# Reading an antibody interface on a protein adenylyltransferase

The starting design is an antibody Fv that meets its target, a protein adenylyltransferase, mostly through the heavy chain.

Target sequence: MTVPHNPDAKTYRNKLREMLPQLKDQYNVKYIGLFGSYIRGEQTPESDLDILVEFSKTPTLLQFIDLENHLSDNLGIKVDLVMKDSLKPNIGKHILSEVRTV

Starting design: VH: EVKLEESGGGLVQPGGSMKLSCAASGFLKHFKYIDWVRQSPEKGLEWVAEIINISSKIATNYAESVKGRFTISRDDSRSVVYLQMNNLKPEDTGIYYCTGFSYQYWGQGTTLTVSS VL: DIVLTQSPASLAVSLGQRATISCRASESVFIGDKNYLNWFQQKAGQPPKFLIYAASNLASGVPARFSGSGSGTDFSLIIHPVEEDDTAVYFCQQVLQLPDTFGGGTKLEIK

Co-folded model of the target and the binder:
């Protein structure tokens, strides 16, 4: 058995970049970026892909869940979707200091 | 539909304990923050505690007035948040709400009365 | 702690007119590009209802007759035109600094 293949942050950024027109048009996404273990190079095979998102129009919870599932399905990894507007400053400044824009 | 539902309130004597539950109808894993907020005529709306789950890391914070007496926890498999309240005081009396998705969703509240 | 002071404590407004509710913070709630200030509506016997976030953004499903303005320490909730269904207590909230704090509320009645 070969070593399991895990795409790196660059691979996920490229896939997300290709999805941008759909994300803007169908999900009202204004900004999307990566943060967390994948950006810090600390990911394991069990790590979620942490995505920071901002919307031009605030979604309902169900719309938010639909987007999270859509991203997970298309990227082939469990996505932890975090809305920028939901972050309180304590945790928010750490995330914003490391986030890499898609 | 998304629903938050508190339970476990009631009458308790000073020094007693009570455990509140907040059922999130299977959606808890999607709430990064869950906060408890209480309301009384004397103090109005008062933030009590929060539990945060971002990147599978759990963090908790408490209002100074409840620190050391209250413990917030979550069980995502059961979609429930708990607030364990010990050494209760009359000033803890109020309606307790759980709220999620950056204060966008609120339960109906459960009433705690701390009185002899 | 950041103290939020609302004024007036209560007001009565004629149907169809403008209601303005003020919220003043003891220190700025603006950092980066965002004001960490929300507005809520609470009707008797109900939990608070989310109205406005980040000072001026309407929550989903909130009518356009509600608006928010201000920055830093001085904020306003504006309801125009006022309808009978708007009878409630209105609260501001800051989420910049723990503990999150709420204003004392402003009771709106329709004349």
């Amino acid at each position: 058995m070969t070593v399991p293949h895990n795409p790196d942050a660059k691979t996920y950024r490229n896939k997300l970049r290709e999805m941008l027109p759909q994300l803007k048009d169908q999900y009202n996404v204004k900004y999307i970026g990566l943060f967390g273990s994948y950006i810090r190079g600390e990911q394991t095979p069990e790590s979620d892909l942490d995505i920071l998102v901002e919307f031009s129009k605030t979604p309902t919870l169900l719309q938010f869940i639909d987007l999270e599932n859509h991203l997970s399905d298309n990227l082939g990894i469990k996505v932890d979707l975090v809305m920028k507007d939901s972050l309180k400053p304590n945790i928010g400044k750490h995330i914003l200091s490391e986030v890499r824009t898609v | 539909e998304v629903k938050l539902e508190e339970s476990g309130g009631g009458l308790v004597q000073p020094g007693g304990s009570m455990k509140l539950s907040c059922a999130a109808s299977g959606f808890l894993k999607h709430f990064k923050y869950i906060d408890w907020v209480r309301q009384s005529p004397e103090k109005g709306l008062e933030w009590v505690a929060e539990i945060i789950n971002i990147s599978s890391k759990i963090a908790t914070n408490y209002a100074e007035s409840v620190k050391g007496r209250f413990t917030i926890s979550r069980d995502d498999s059961r979609s429930v948040v708990y607030l364990q309240m010990n050494n209760l005081k009359p000033e803890d009396t109020g309606i307790y709400y759980c709220t999620g998705f950056s204060y966008q969703y609120w339960g109906q509240g459960t009433t705690l009365t701390v009185s002899s | 702690d950041i103290v939020l002071t609302q004024s007036p404590a209560s007001l009565a407004v004629s149907l169809g007119q403008r209601a303005t509710i003020s919220c003043r913070a003891s220190e700025s709630v603006f950092i980066g590009d965002k004001n960490y200030l929300n507005w809520f509506q609470q009707k008797a016997g109900q939990p608070p209802k989310f109205l406005i976030y980040a000072a001026s953004n309407l929550a989903s499903g909130v009518p356009a007759r509600f608006s928010g303005s201000g920055s830093g320490t001085d904020f306003s909730l504006i309801i125009h035109p006022v309808e009978e269904d708007d009878t409630a207590v209105y609260f501001c909230q800051q989420v910049l600094q723990l503990p999150d704090t709420f204003g004392g509320g402003t009771k709106l009645e329709i004349k």

Numbering is sequential along each chain, and binder residues are labelled heavy or light. All structures and outcomes here come from computed predictions, with nothing measured.

Heavy F27, F31, F101 and Y105 gather around target L61, on a helix. Heavy K32 pairs with target E68 and D80. In heavy CDR-H2, I52 and I54 lie against target I91 and F35, while S55 hydrogen-bonds to target D50 and D80. Heavy D35, heavy E50 and light D100 form salt bridges with target K88, and light Y36 and L96 rest on neighbouring target P89.

Each variant is built on the current lead, the best design so far, and compared with it.

## Variant 1

Q: Is the heavy S55->N + light D100->T variant predicted to be a stronger binder?

A: No, it is predicted to be weaker. Heavy S55 hydrogen-bonds to target D50 and the D80 backbone, whereas the larger asparagine only grazes them. In CDR-L3, threonine cannot keep the salt bridge to target K88. Heavy Y103 gains a hydrogen bond to that lysine, apparently too little compensation. The starting design remains the lead.

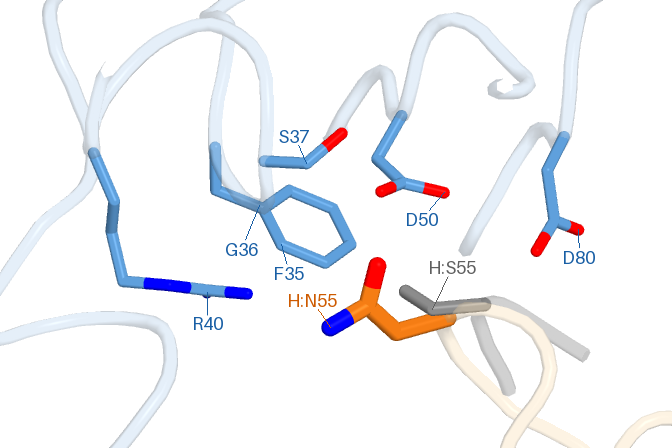
Heavy S55->N near target R40, D50 and D80, with the old side chain gray, the new one orange and target residues blue. The close-ups each come from a single predicted structure, whose polar contacts are dashed; the discussion ignores those that don't recur across predictions.

## Variant 2

Q: Does the heavy Y33->D + heavy Q104->E variant gain or lose predicted affinity?

A: It loses predicted affinity. In CDR-H1, heavy Y33 lies along target K88 and hydrogen-bonds to its backbone; the short aspartate holds no contact. Heavy Q104 in CDR-H3 only brushes the target, and glutamate loses even that. Adding acid near a lysine does not guarantee a salt bridge. Neither change is kept.

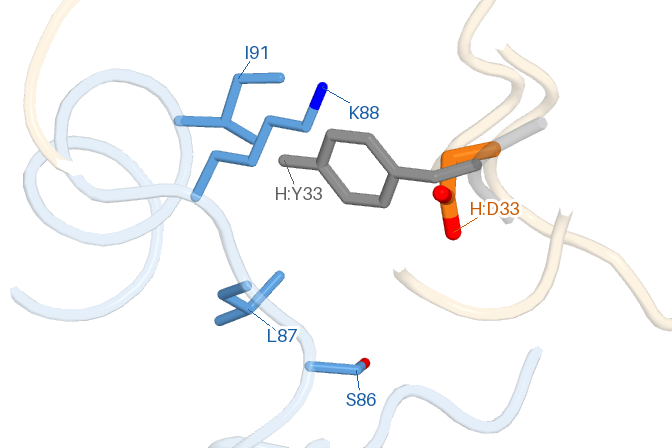
Heavy Y33->D with target S86, L87, K88 and I91.

## Variant 3

Q: Does light F30->L + light A59->G improve modelled binding?

A: Yes, modelled binding improves. Neither position, in CDR-L1 and CDR-L2 respectively, holds a target contact before or after. Light I31, however, now settles against target P89, so a shift in CDR-L1 may be responsible. Both changes enter the current lead.

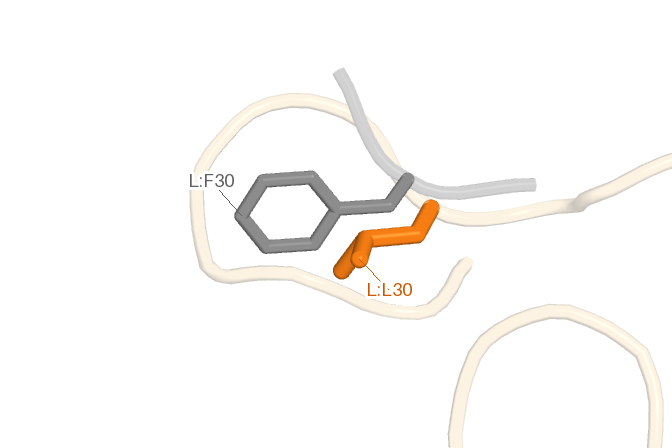
Light F30->L, with no target residue close enough to be drawn.

## Variant 4

Q: Is heavy I52->M + heavy I54->E bad news for predicted binding?

A: Yes, predicted binding suffers badly. Methionine keeps the contact with target I91, but glutamate leaves target F35 for I91. Heavy S55 loses its bonds to target D50 and D80, and heavy K32 its salt bridge to target E68. A carboxylate probably suits this hydrophobic patch poorly, especially with target acids nearby, though the methionine may contribute. The lead stands.

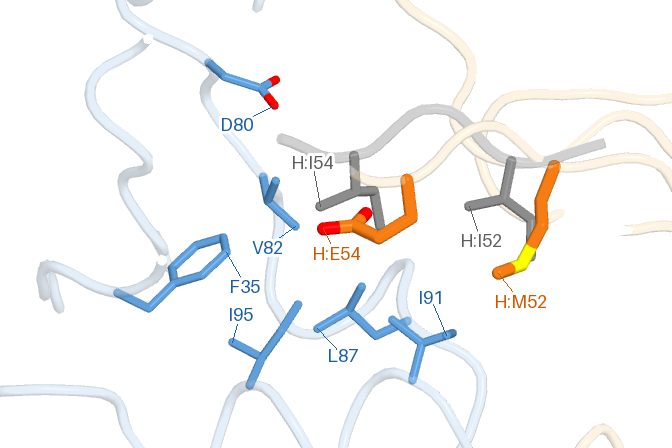
Heavy I52->M + heavy I54->E with target F35, D80, V82, L87, I91 and I95.

## Variant 5

Q: Does heavy F101->L + light I31->H compromise computed binding?

A: Yes, computed binding is compromised. The CDR-H3 ring of heavy F101 spans target L61, F64 and M83, while leucine reaches only L61. Histidine gives up the light I31 contact with target P89, and light K34 loses a salt bridge to target D85. Reduced hydrophobic contact at either site could explain the drop. Both changes are discarded.

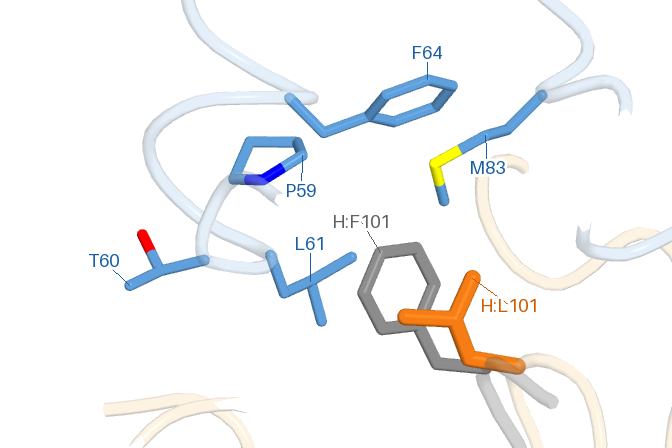
Heavy F101->L with target T60, L61, F64 and M83.

## Variant 6

Q: Does the heavy N53->K + light L96->Y variant retain, exceed or fall short of the current lead's predicted binding?

A: It exceeds it in the prediction. Heavy position 53 in CDR-H2 makes no steady contact with either side chain. In CDR-L3, tyrosine only skims target P89, as leucine does in the lead. Heavy I54 gains contact with target I95, suggesting an indirect benefit from a better-seated CDR-H2. Both changes are carried forward into a new lead.

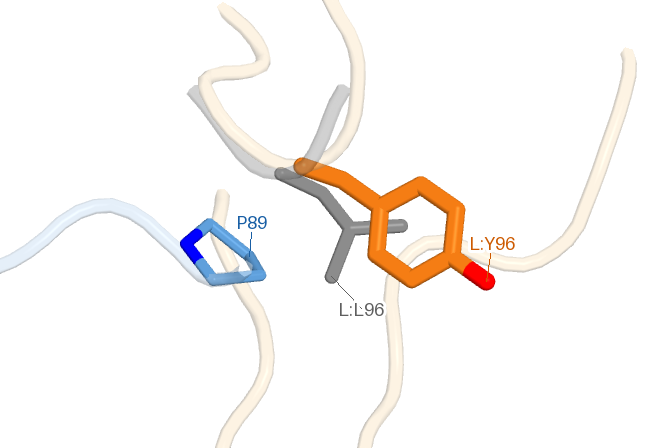
Light L96->Y beside target P89.

## Variant 7

Q: Is the heavy F27->V + light Y36->R variant expected to bind more strongly?

A: No, it is expected to bind more weakly. In CDR-H1, heavy F27 covers target L62 and I65; valine keeps only I65. In CDR-L1, arginine trades the ring's contact with target P89 for hydrogen bonds to the target D85 and L87 backbone. Heavy K32 and light K34 lose backbone bonds, and the latter ends up near the like charge of target K30. The new bonds seem not to repay these costs. The lead is unchanged.

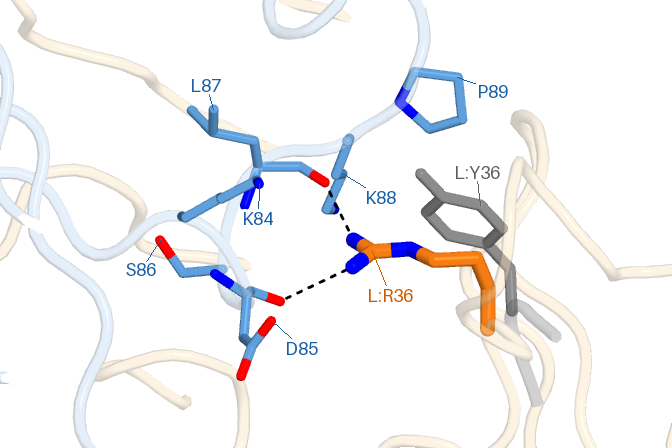
Light Y36->R with target D85, L87, K88 and P89.

## Variant 8

Q: Does the heavy K29->E + light I31->L variant gain or lose modelled affinity?

A: Neither; modelled affinity is about unchanged. Heavy K29 in CDR-H1 has no steady partner, and glutamate merely brushes target K78. Leucine rests on target P89 just as isoleucine does, consistent with similar size and hydrophobicity being enough here. Neither change is adopted.

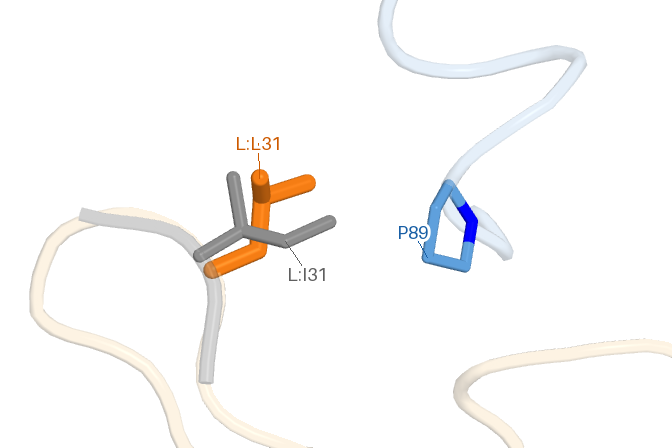
Light I31->L beside target P89.

## Variant 9

Q: Does light G32->D + light N57->K improve predicted binding?

A: No, the prediction is roughly neutral. Light position 32 in CDR-L1 stays out of contact. In CDR-L2, lysine forms a salt bridge with target D85 where asparagine has no partner. An exposed ion pair may gain little over contact with water, and light K34 already pairs with this acid. The lead stays.

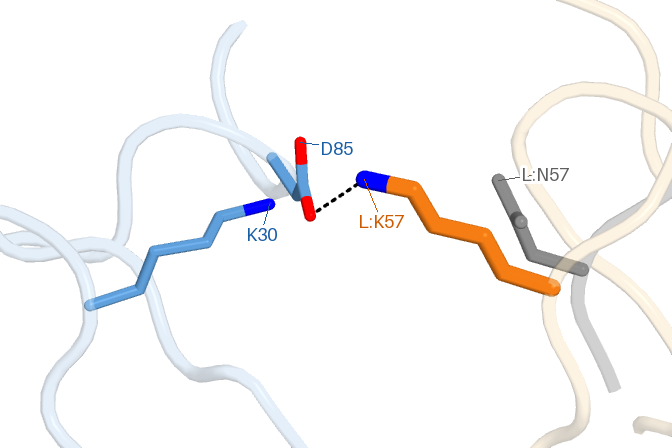
Light N57->K with target K30 and D85.

## Variant 10

Q: Is heavy Y33->I + light V95->F bad news for computed binding?

A: No, the computed effect is about neutral. Isoleucine gives up the tyrosine's contacts with target L87 and K88 and only grazes target S86. In CDR-L3, phenylalanine lies against target K88, which valine hardly reaches, and heavy E50, I54 and F101 add contacts. These gains may offset the loss, unlike in variant 2, so heavy Y33 is not indispensable. The changes are not kept.

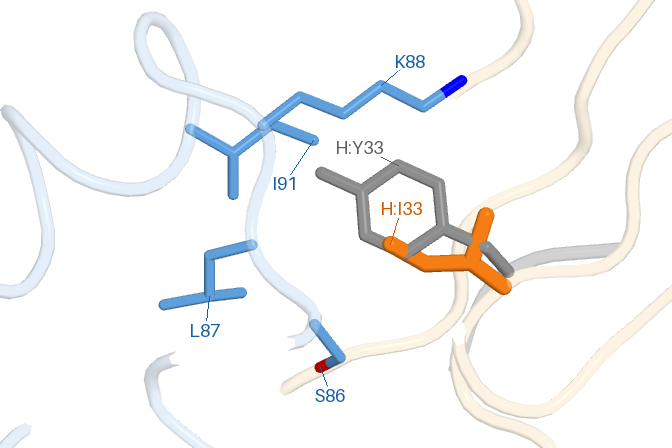
Heavy Y33->I with target S86, L87, K88 and I91.

## Variant 11

Q: Does heavy Y103->F + light Y53->M compromise predicted binding?

A: No, predicted binding is essentially intact. In CDR-H3, phenylalanine turns a glancing contact with target K88 into a firmer one. In the light framework, methionine stays against target D85 but lacks the hydroxyl that bonds to target T58. Either both effects are small or they cancel. The lead holds.

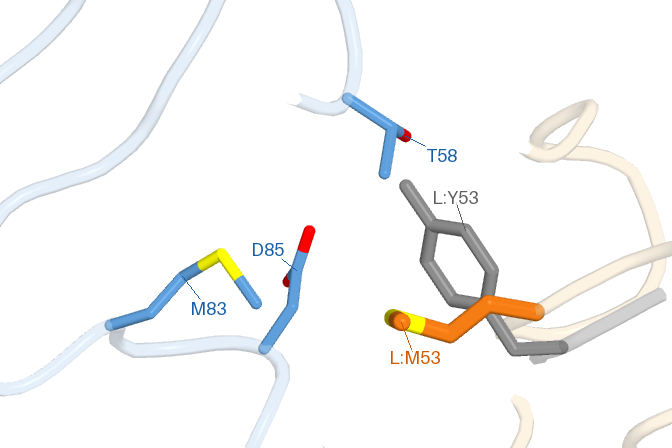
Light Y53->M with target T58, M83 and D85.

## Variant 12

Q: Does the heavy S102->H + light I31->V variant retain, exceed or fall short of the current lead's modelled binding?

A: It falls short in the model. In CDR-H3, histidine keeps the serine's contact with target S86 and adds a hydrogen bond. The shorter valine loses target P89, and light K34 loses its salt bridge to target D85. This echoes variant 5 and suggests that reaching the proline matters, although neither variant isolates light position 31. Both changes are dropped.

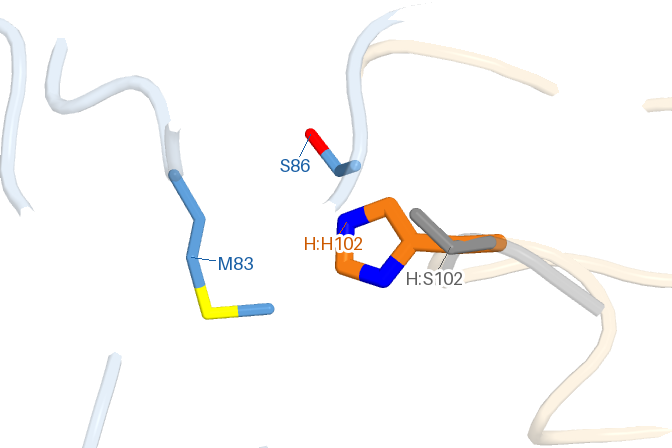
Heavy S102->H with target M83 and S86.

## Variant 13

Q: Is the heavy D35->L + heavy S55->H variant a stronger binder in the prediction?

A: No, it is predicted to be far weaker. Leucine removes a CDR-H1 salt bridge to target K88. Histidine touches target F35 and still bonds to target D50, but loses the D80 backbone bond, while heavy S56 lets go of target D48. As in variant 1, a larger residue at heavy 55 accompanies the loss of an acid facing target K88, so their costs cannot be separated. The lead remains.

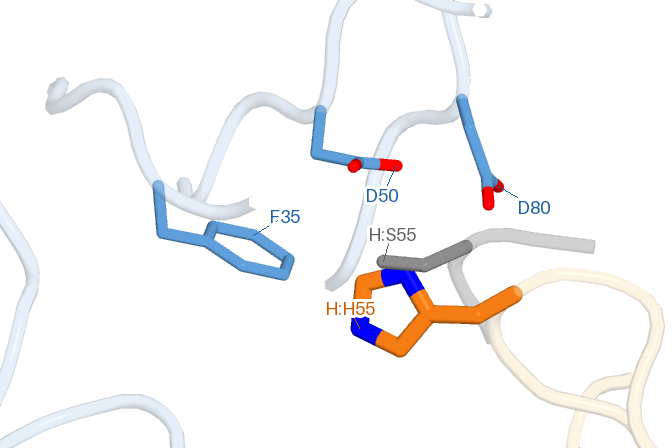
Heavy S55->H with target F35, D50 and D80.

## Variant 14

Q: Does the heavy I54->R + light V95->A variant gain or lose expected affinity?

A: It loses a great deal of expected affinity. Arginine keeps the isoleucine's contact with target F35 but not I95, and heavy K32, Y33 and S56 all shed contacts. Alanine gives up only a faint touch on target K88. Together with variant 4, this suggests that heavy 54 tolerates neither charge well. Neither change is kept.

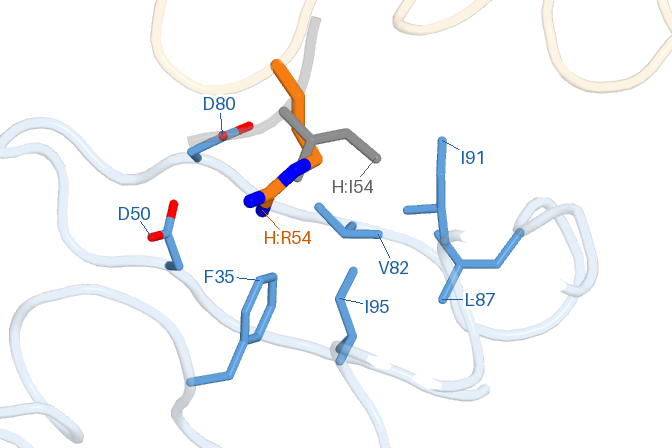
Heavy I54->R with target F35, D50, D80, V82, I91 and I95.

## Variant 15

Q: Does heavy F27->H + heavy S102->R improve computed binding?

A: No, it is computed to be about the same. Histidine keeps target I65 and loses L62, as valine does in variant 7, so that loss need not be decisive. Arginine keeps the serine's contact with target S86, bonds to its backbone and reaches target K88. Heavy Y33 shifts its backbone bond from target K88 to S86. The rearrangements appear to balance, and the lead stands.

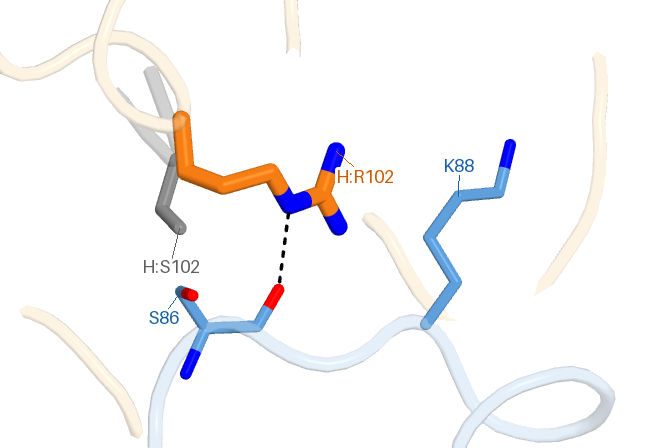
Heavy S102->R with target S86 and K88.

## Variant 16

Q: Is heavy Y103->Q + light L98->I bad news for modelled binding?

A: No, modelled binding stays about level. Glutamine skims target K88 as tyrosine does, and the faint CDR-L3 contact moves from target K88 to N90. Heavy F27 gains target L61 and light V95 gains target K88. Light K34 loses its salt bridge to target D85, which suggests that this bridge is not essential. The changes are not adopted.

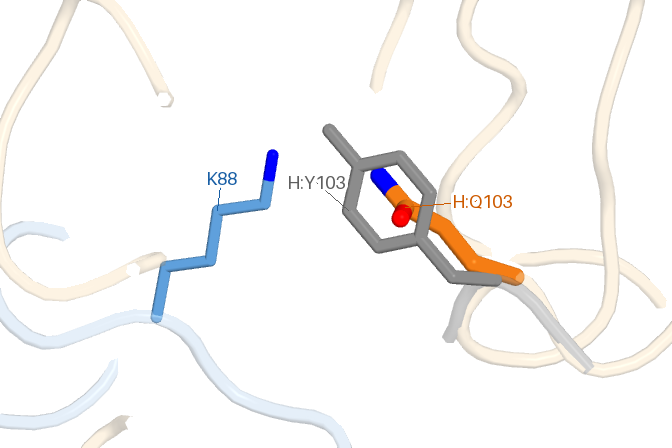
Heavy Y103->Q beside target K88.

## The best design

The best design is variant 6, carrying light F30->L + light A59->G + heavy N53->K + light L96->Y. It is predicted to bind better than the start, with a confidently modelled interface. None of the changed residues makes a firm target contact, so the benefit is probably indirect.

Final design: VH: EVKLEESGGGLVQPGGSMKLSCAASGFLKHFKYIDWVRQSPEKGLEWVAEIIKISSKIATNYAESVKGRFTISRDDSRSVVYLQMNNLKPEDTGIYYCTGFSYQYWGQGTTLTVSS VL: DIVLTQSPASLAVSLGQRATISCRASESVLIGDKNYLNWFQQKAGQPPKFLIYAASNLGSGVPARFSGSGSGTDFSLIIHPVEEDDTAVYFCQQVYQLPDTFGGGTKLEIK

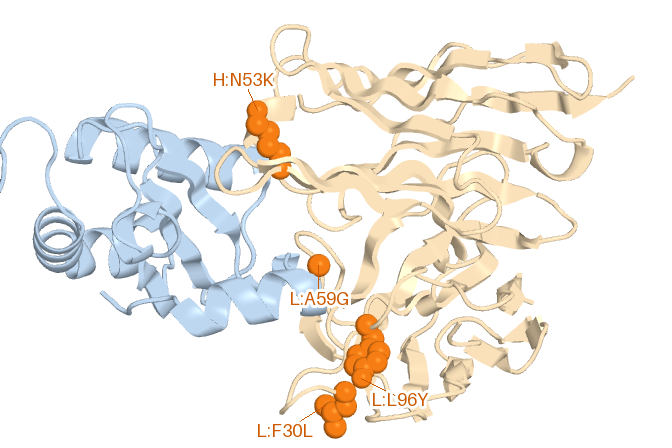
The final complex, with the target pale blue, the binder pale orange and side chains that differ from the start as orange spheres.

## What the predictions favor

Because changes come in pairs, preferences at single positions are inferences.

The predictions favor hydrophobic cover in three places: a ring at heavy 101 across target L61, F64 and M83; isoleucine at heavy 54 against target F35 and I95; and light Y36 plus isoleucine or leucine at light 31 on target P89.

They also favor keeping the acids heavy D35 and light D100 around target K88, alongside heavy E50, and a small serine at heavy 55 for target D50 and the D80 backbone. Heavy K32 bridges target E68 and D80 in the best design, though it is never varied.

Heavy 103 and light 53 appear more tolerant, and an extra salt bridge to target D85 brings no evident predicted gain. The things to avoid are charge at heavy 54, bulk at heavy 55, aspartate at heavy 33, removing acids that face target K88, and trading hydrophobic contact on target P89 for new hydrogen bonds.